Designing a small binder for a Methylovulum transporter

This site asks a binder to solve several chemical problems at once. An exposed strand offers backbone hydrogen bonds, greasy side chains lie around it, and nearby loops carry both positive and negative charge. Covering the greasy parts risks cutting polar groups off from water without giving them a partner.

The target is a transporter from Methylovulum, possibly just one domain of it: MNTSEVNGHNQIKGKIRTIHTRDVLSEIELDTAAGIITSIITTSSLKTLGLAVGQEAVALVKTTQFALAKP

The starting binder is a 79-residue miniprotein: MRELIRRADRLAGRIVQIVVNDPNYSLDALNAIAKELEALGKSFGFKRLEFALIYRRFPSGSALVLDSEWRFFKTDEPQ

Predicted structure:
């Protein structure tokens, strides 16, 4: 696979803390400098990526999809 | 559910956020919804469903959704 960087995404690096798997969706907790970030992806994507607890991973967040809010 | 599929179709492959800001939704509940969406999408001719939801949960139980995505594909390969 070409590893071209995905343009327009914010990248949040972390270590996979937990994985909870169901038949269609899986939940992954990523331990990051910004705290625990949870990603829910399809189980087929989880298997394709080969993700495991303890691995470093990057959450990709599109710049057009985040919002700023006042406290 | 039918409305969520129509929203995804209208966005031409863009993702419609389906997660409400309710920290009580569980992985089991989301999985059940995904199973129904996958079946419904296949009845419209989509071959594969991808889902991504990224959020941060606070001790108060509230959540900040950072990104959400449902993608339906006419092939088994991602676009």
């Amino acid at each position: 696979m070409n590893t071209s960087e995905v343009n327009g995404h914010n990248q949040i690096k972390g270590k996979i803390r937990t994985i909870h798997t169901r038949d269609v969706l899986s939940e992954i907790e990523l331990d990051t400098a910004a705290g625990i970030i949870t990603s829910i992806i399809t189980t087929s994507s989880l298997k394709t990526l080969g993700l495991a607890v303890g691995q470093e991973a990057v959450a990709l967040v599109k710049t057009t999809q985040f919002a700023l809010a006042k406290p | 559910m039918r409305e969520l599929i129509r929203r995804a179709d209208r966005l031409a492959g863009r993702i419609v956020q389906i997660v409400v800001n309710d920290p009580n939704y569980s992985l089991d509940a989301l999985n059940a919804i995904a199973k129904e969406l996958e079946a419904l999408g296949k009845s419209f001719g989509f071959k594969r469903l991808e889902f991504a939801l990224i959020y941060r949960r606070f001790p108060s139980g509230s959540a900040l959704v950072l990104d959400s995505e449902w993608r339906f594909f006419k092939t088994d390969e991602p676009q």

Every structure and every effect on binding here is computed, not measured. Each variant is made from and compared with the reference, the best design so far, which at first is the starting binder. Edits are always in the binder, and target residues are marked as such.

1. On the binder's strands, I54 rests on target V61, and Y55 pairs with target T38, covers T38 and I40 and hydrogen-bonds to E27. Binder R57 grazes target I36, and D67 lies against target V61 and Q65. Does I54M/Y55L/R57K/D67P send predicted binding up, down or leave it flat? Down. No reliable pose emerges. Losing the aromatic ring or putting proline in a strand could each be responsible.

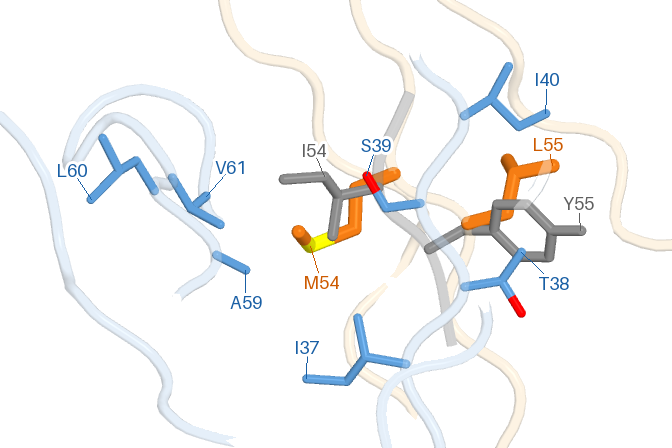
Y55L and I54M near target T38, I40 and V61, with old side chains gray, new ones orange and target residues blue. Only one of the repeated predictions is pictured each time, with dashes for its possible hydrogen bonds; a bond that most other predictions lack is treated as absent in the text.

2. Binder Y55 covers target T38 and I40, while L66 sits against target I37 and V61. Does Y55L/L66W compromise predicted binding? Yes, and the binder cannot be placed with confidence. Y55L is common to both variants so far, which casts suspicion on it, though tryptophan may also be too bulky.

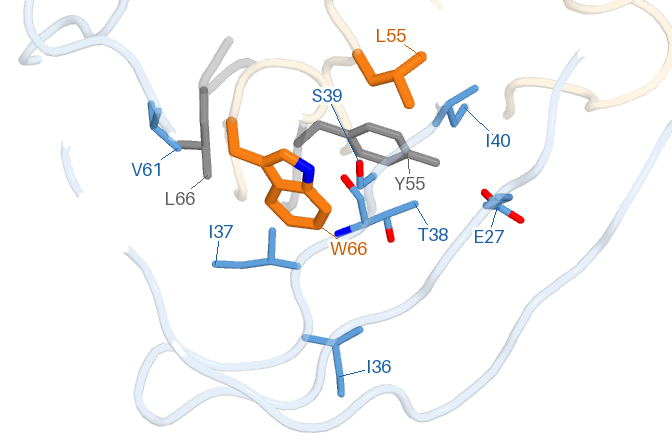
L66W and Y55L laid onto the earlier pose, near target I37, T38, I40 and V61.

3. A52, on the binder's first strand, only brushes target I40 and I41. Is a gain, a loss or no change expected from A52L? No real change, so the reference stays. Leucine also grazes target S39 but makes no firm contact, suggesting spare room here and little reward for filling it.

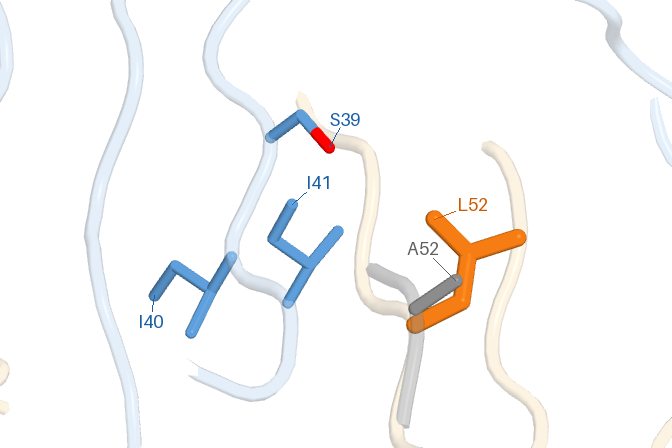
A52L beside target S39, I40 and I41.

4. R14, in the binder's first helix, sits near the like-charged target K62. K35, in the second, touches target V24 and forms a salt bridge with D23. Up, down or flat for R14H/K35D? Predicted binding goes down, with no dependable pose. Placing an acid opposite target D23 probably turns attraction into repulsion, although R14H is not tested separately.

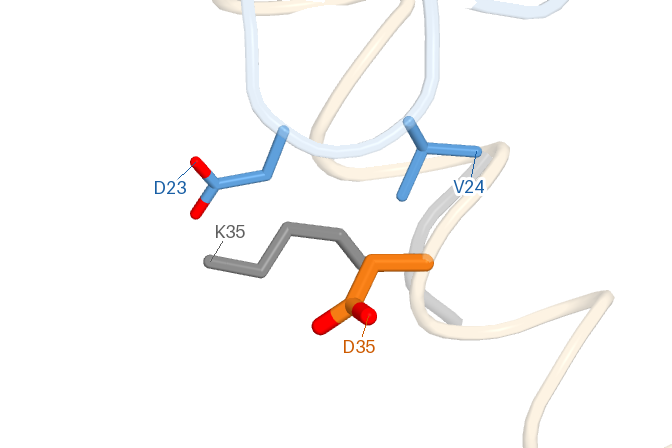
K35D beside target D23 and V24.

5. Binder K35 bridges to target D23, and I54 leans on target V61. Does K35R/I54N compromise binding in the model? No, it improves it, and this variant becomes the reference. Arginine keeps the salt bridge, while asparagine hydrogen-bonds to target S39 and the backbone of L60. An amide plausibly satisfies polar groups that isoleucine cannot, but the credit belongs to the pair.

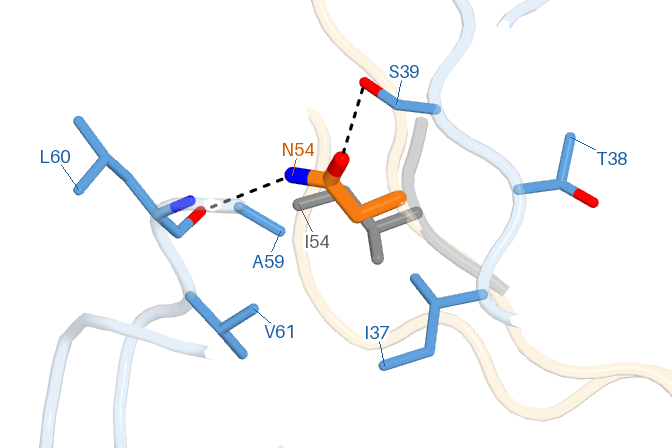
I54N among target S39, L60 and V61.

6. N31, in the binder's second helix, touches target R22 and hydrogen-bonds to D23 and the backbone of V24 and L25. Gain, loss or no change from N31D? A predicted loss. Aspartate keeps the backbone bonds but gives up the one to target D23, which it now faces with the same charge. The neutral amide, able to donate as well as accept, seems the better fit.

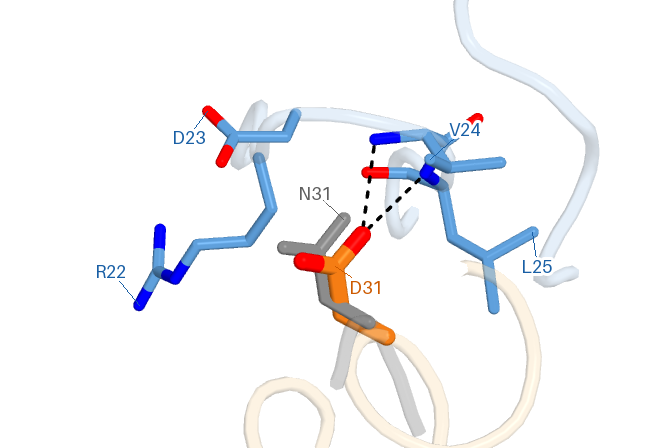
N31D against target R22, D23, V24 and L25.

7. In the reference, binder D67 lies against target V61 and K62. Does D67V move computed binding up, down or not at all? Down. Valine pairs its backbone with target Q65 instead, while binder N54, Y55 and L66 lose contacts with target L60, I40 and I37, respectively. In this setting, the new pairing appears to cost more than it returns.

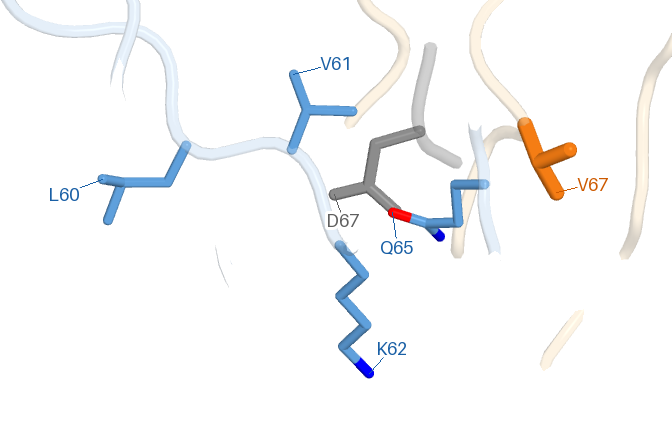
D67V near target L60, V61, K62 and Q65.

8. Q17, in the binder's first helix, just reaches target Q65. Does Q17V compromise predicted binding? Yes. Valine has no lasting target contact, and binder N54 and Y55 lose their holds on target L60 and I40. Valine is a poor helix former, so the effect may travel through the binder's fold.

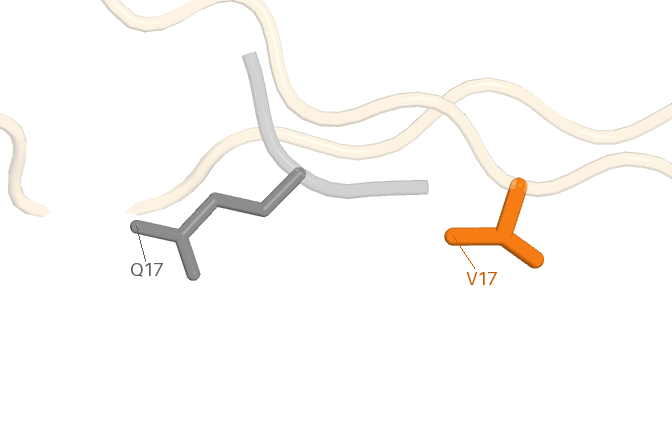
Q17V, with the old binder laid onto the new pose and no target residue close enough to draw.

9. S68, on the binder's second strand, has no consistent contact with the target. Gain, loss or no change from S68T? The prediction is a loss. Threonine stays clear of the target too, yet binder N54 lets go of target L60, and D67 of target V61. The contacts do not explain why.

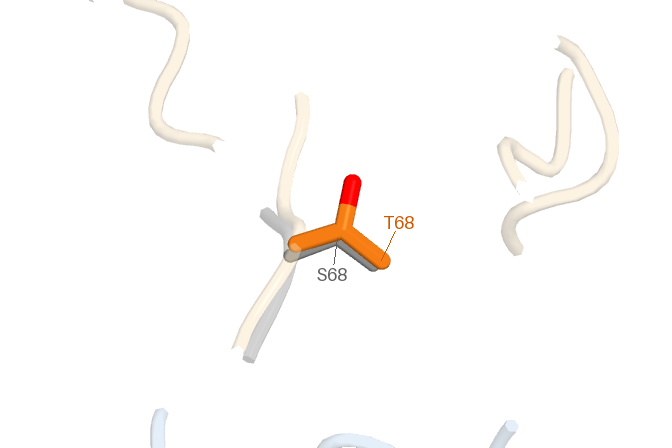
S68T, with the old binder laid onto the new pose and no target residue within drawing range.

10. A34, in the binder's second helix, nestles against target V24 and L25. Up, down or flat for A34G? Down, by prediction. Glycine only skims target V24, and several strand contacts fade, although binder E69 gains a salt bridge to target K62. The methyl group probably both fills a small greasy space and steadies the helix.

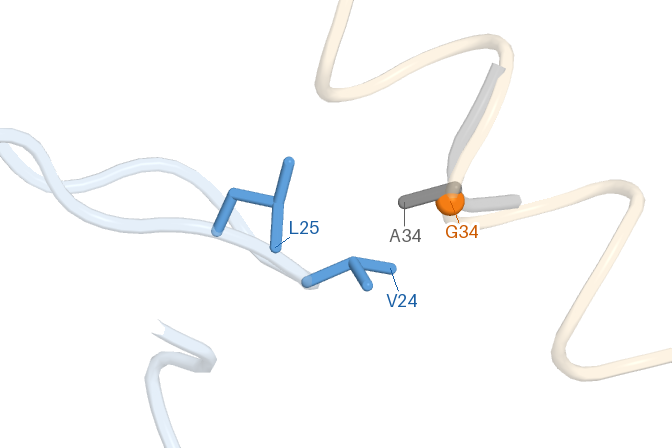
A34G beside target V24 and L25.

11. Binder N31 hydrogen-bonds to the target's D23 loop, and R56 to the backbone of target A34. Does N31D/R56Q compromise modelled binding? Yes, severely, leaving no credible pose. N31D is already unfavorable alone, and removing a positive charge may compound the problem.

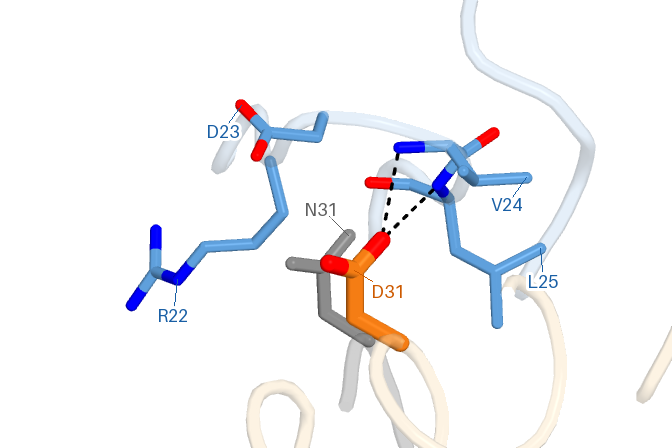
N31D near target R22, D23, V24 and L25.

12. Binder A52 grazes target I40 and I41, while L53 both pairs with the backbone of target I40 and covers its side chain. Gain, loss or no change from A52M/L53E? A large predicted loss, and the pose shifts. Methionine settles on target I41, but glutamate keeps no steady contact. Since position 52 tolerates leucine, the likelier cause is a charge placed over greasy target I40.

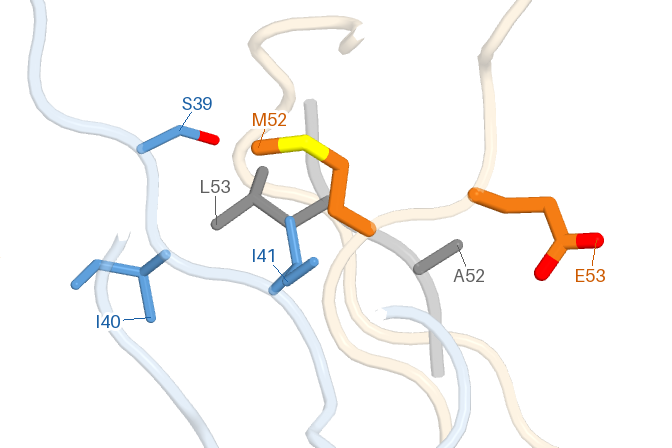
L53E and A52M near target S39, I40 and I41, with the old binder laid onto the new pose.

13. Binder Y55 pairs with target T38 and covers T38 and I40, but in this reference its early hydrogen bond to target E27 is absent. Does Y55F send predicted binding up, down or leave it flat? Up, by a wide margin, making this the reference. Phenylalanine keeps the pairing and packing, while binder Y25 now touches target I40 and hydrogen-bonds to E27. Removing the hydroxyl may make room for that loop tyrosine.

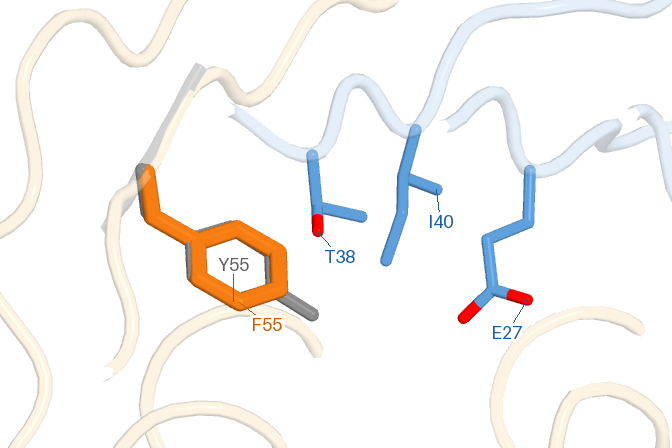
Y55F near target E27, T38 and I40.

14. Binder D28 forms a salt bridge with target R22, and A52 brushes target I40 and I41. Binder R56 touches target I37 and bonds to the backbone of A34, and D67 rests on target K62. Does D28Y/A52L/R56Q/D67V compromise predicted binding? No, it is an improvement, and all these edits enter the reference. Tyrosine lies against target R22 without a salt bridge, leucine's contacts remain light, and glutamine keeps the backbone bond. Valine now covers target L60, V61 and K62. No edit can be singled out, but the contrast with variant 7 suggests that the effect of D67V depends on its surroundings.

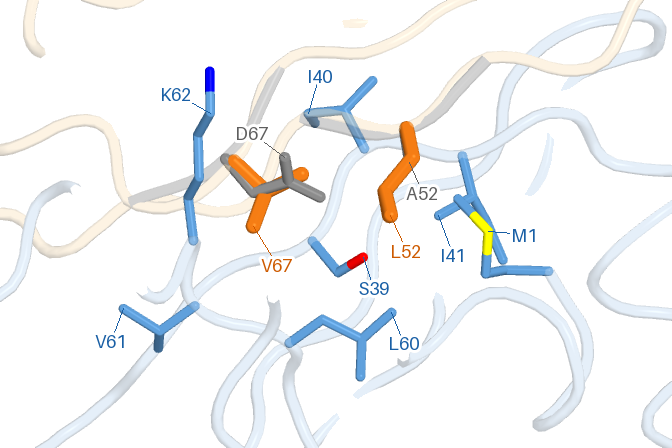
D67V and A52L near target I40, I41, L60, V61 and K62.

15. I15, in the binder's first helix, grazes target L25, and binder E69 hydrogen-bonds to target H9. Gain, loss or no change from I15P/E69A? A large computed loss, with no trustworthy pose. Proline probably disrupts the helix, and alanine cannot make the side-chain hydrogen bond.

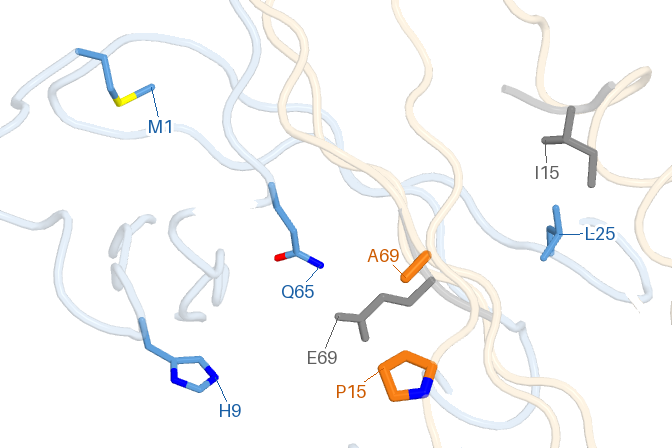
E69A and I15P, with target M1, H9, L25 and Q65.

16. Binder L27 touches target H20, R22 and E27. On the first strand, L53 and F55 cover target I40, and N54 bonds to target S39 and L60. Up, down or flat for L27T/L53Q/N54W/F55T? Far down in the prediction, and no convincing complex forms. Greasy contacts turn polar while a polar one turns bulky, probably reversing the pattern this surface needs.

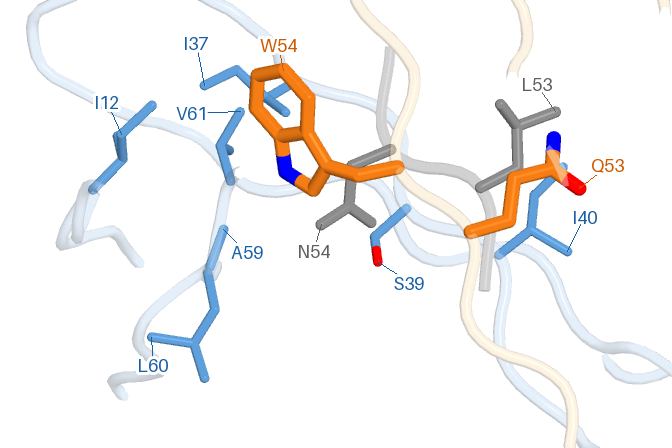
N54W and L53Q near target S39, I40, L60 and V61.

17. Binder Y28 rests on target R22, N31 and R35 engage target D23, and N54 bonds to target S39 and L60. Does Y28L/N31F/R35Y/N54H compromise predicted binding? Yes, heavily, and the pose is left uncertain. Rings replace much of the polar network, likely costing both hydrogen bonds and the salt bridge.

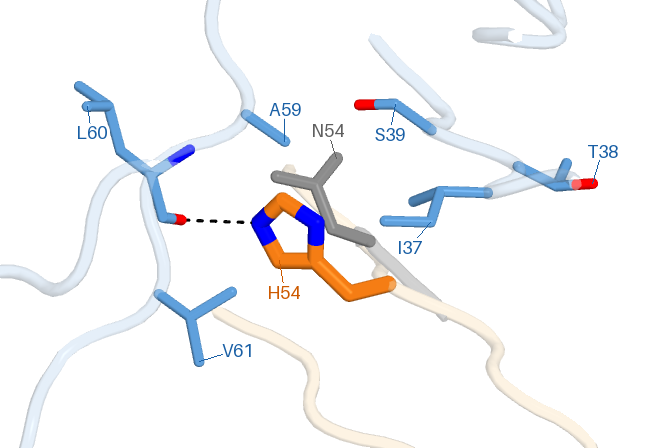
N54H among target S39, L60 and V61.

18. Binder Y28 lies against target R22. Gain, loss or no change from Y28L alone? Essentially no predicted change, and the reference keeps tyrosine. Leucine also rests on target R22, though binder E69 loses its bond to target H9. The ring seems dispensable, which points to the other edits in variant 17.

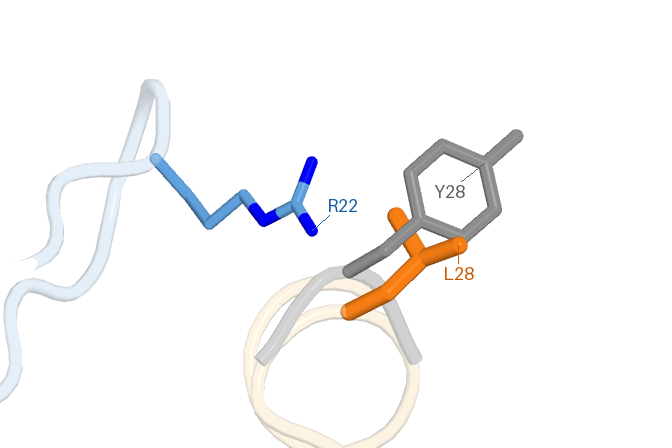
Y28L against target R22.

19. Binder R35 bridges to target D23, while E50 only skims target M1, T42 and S45. Does R35Y/E50T move expected binding up, down or not at all? Sharply down, with no reliable pose. Loss of the salt bridge is the natural suspect, though E50T may contribute.

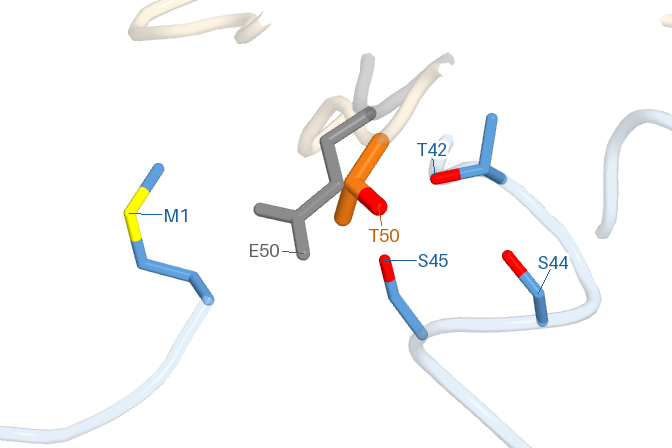
E50T laid onto the earlier pose, near target M1, T42, S44 and S45.

The best design overall is variant 14, which carries D28Y/K35R/A52L/I54N/Y55F/R56Q/D67V. It has a confidently modelled interface and is predicted to bind far better than the start.

Its sequence is: MRELIRRADRLAGRIVQIVVNDPNYSLYALNAIARELEALGKSFGFKRLEFLLNFQRFPSGSALVLVSEWRFFKTDEPQ

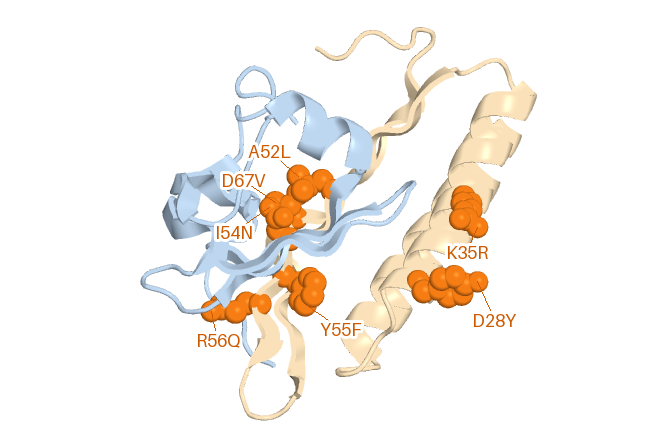
The whole final complex, with the target pale blue, the binder pale orange and side chains that differ from the start as orange spheres.

What does this target want from a binder? The predictions favor a strand that pairs with target T38, I40 and T42, with greasy side chains at binder positions 51, 53 and 55 gathered around target I40. Phenylalanine is preferred to tyrosine at 55, with binder Y25 reaching target E27. Between the greasy residues, the best design has asparagine at 54 to meet target S39 and the L60 backbone. On its second strand, L66 and V67 cover the patch around target V61, although valine is favored only in combination with other edits.

Against the target loop around D23, the predictions favor a neutral amide at binder position 31, alanine over glycine at 34 and a positive charge at 35. Positions 28 and 52 are more forgiving, and both accept leucine. They argue against acids facing target D23 and, less directly, against polar side chains over target I40, rings in place of the polar contacts, and proline within helices or strands. Even positions with little or no target contact, such as binder 17 and 68, call for care.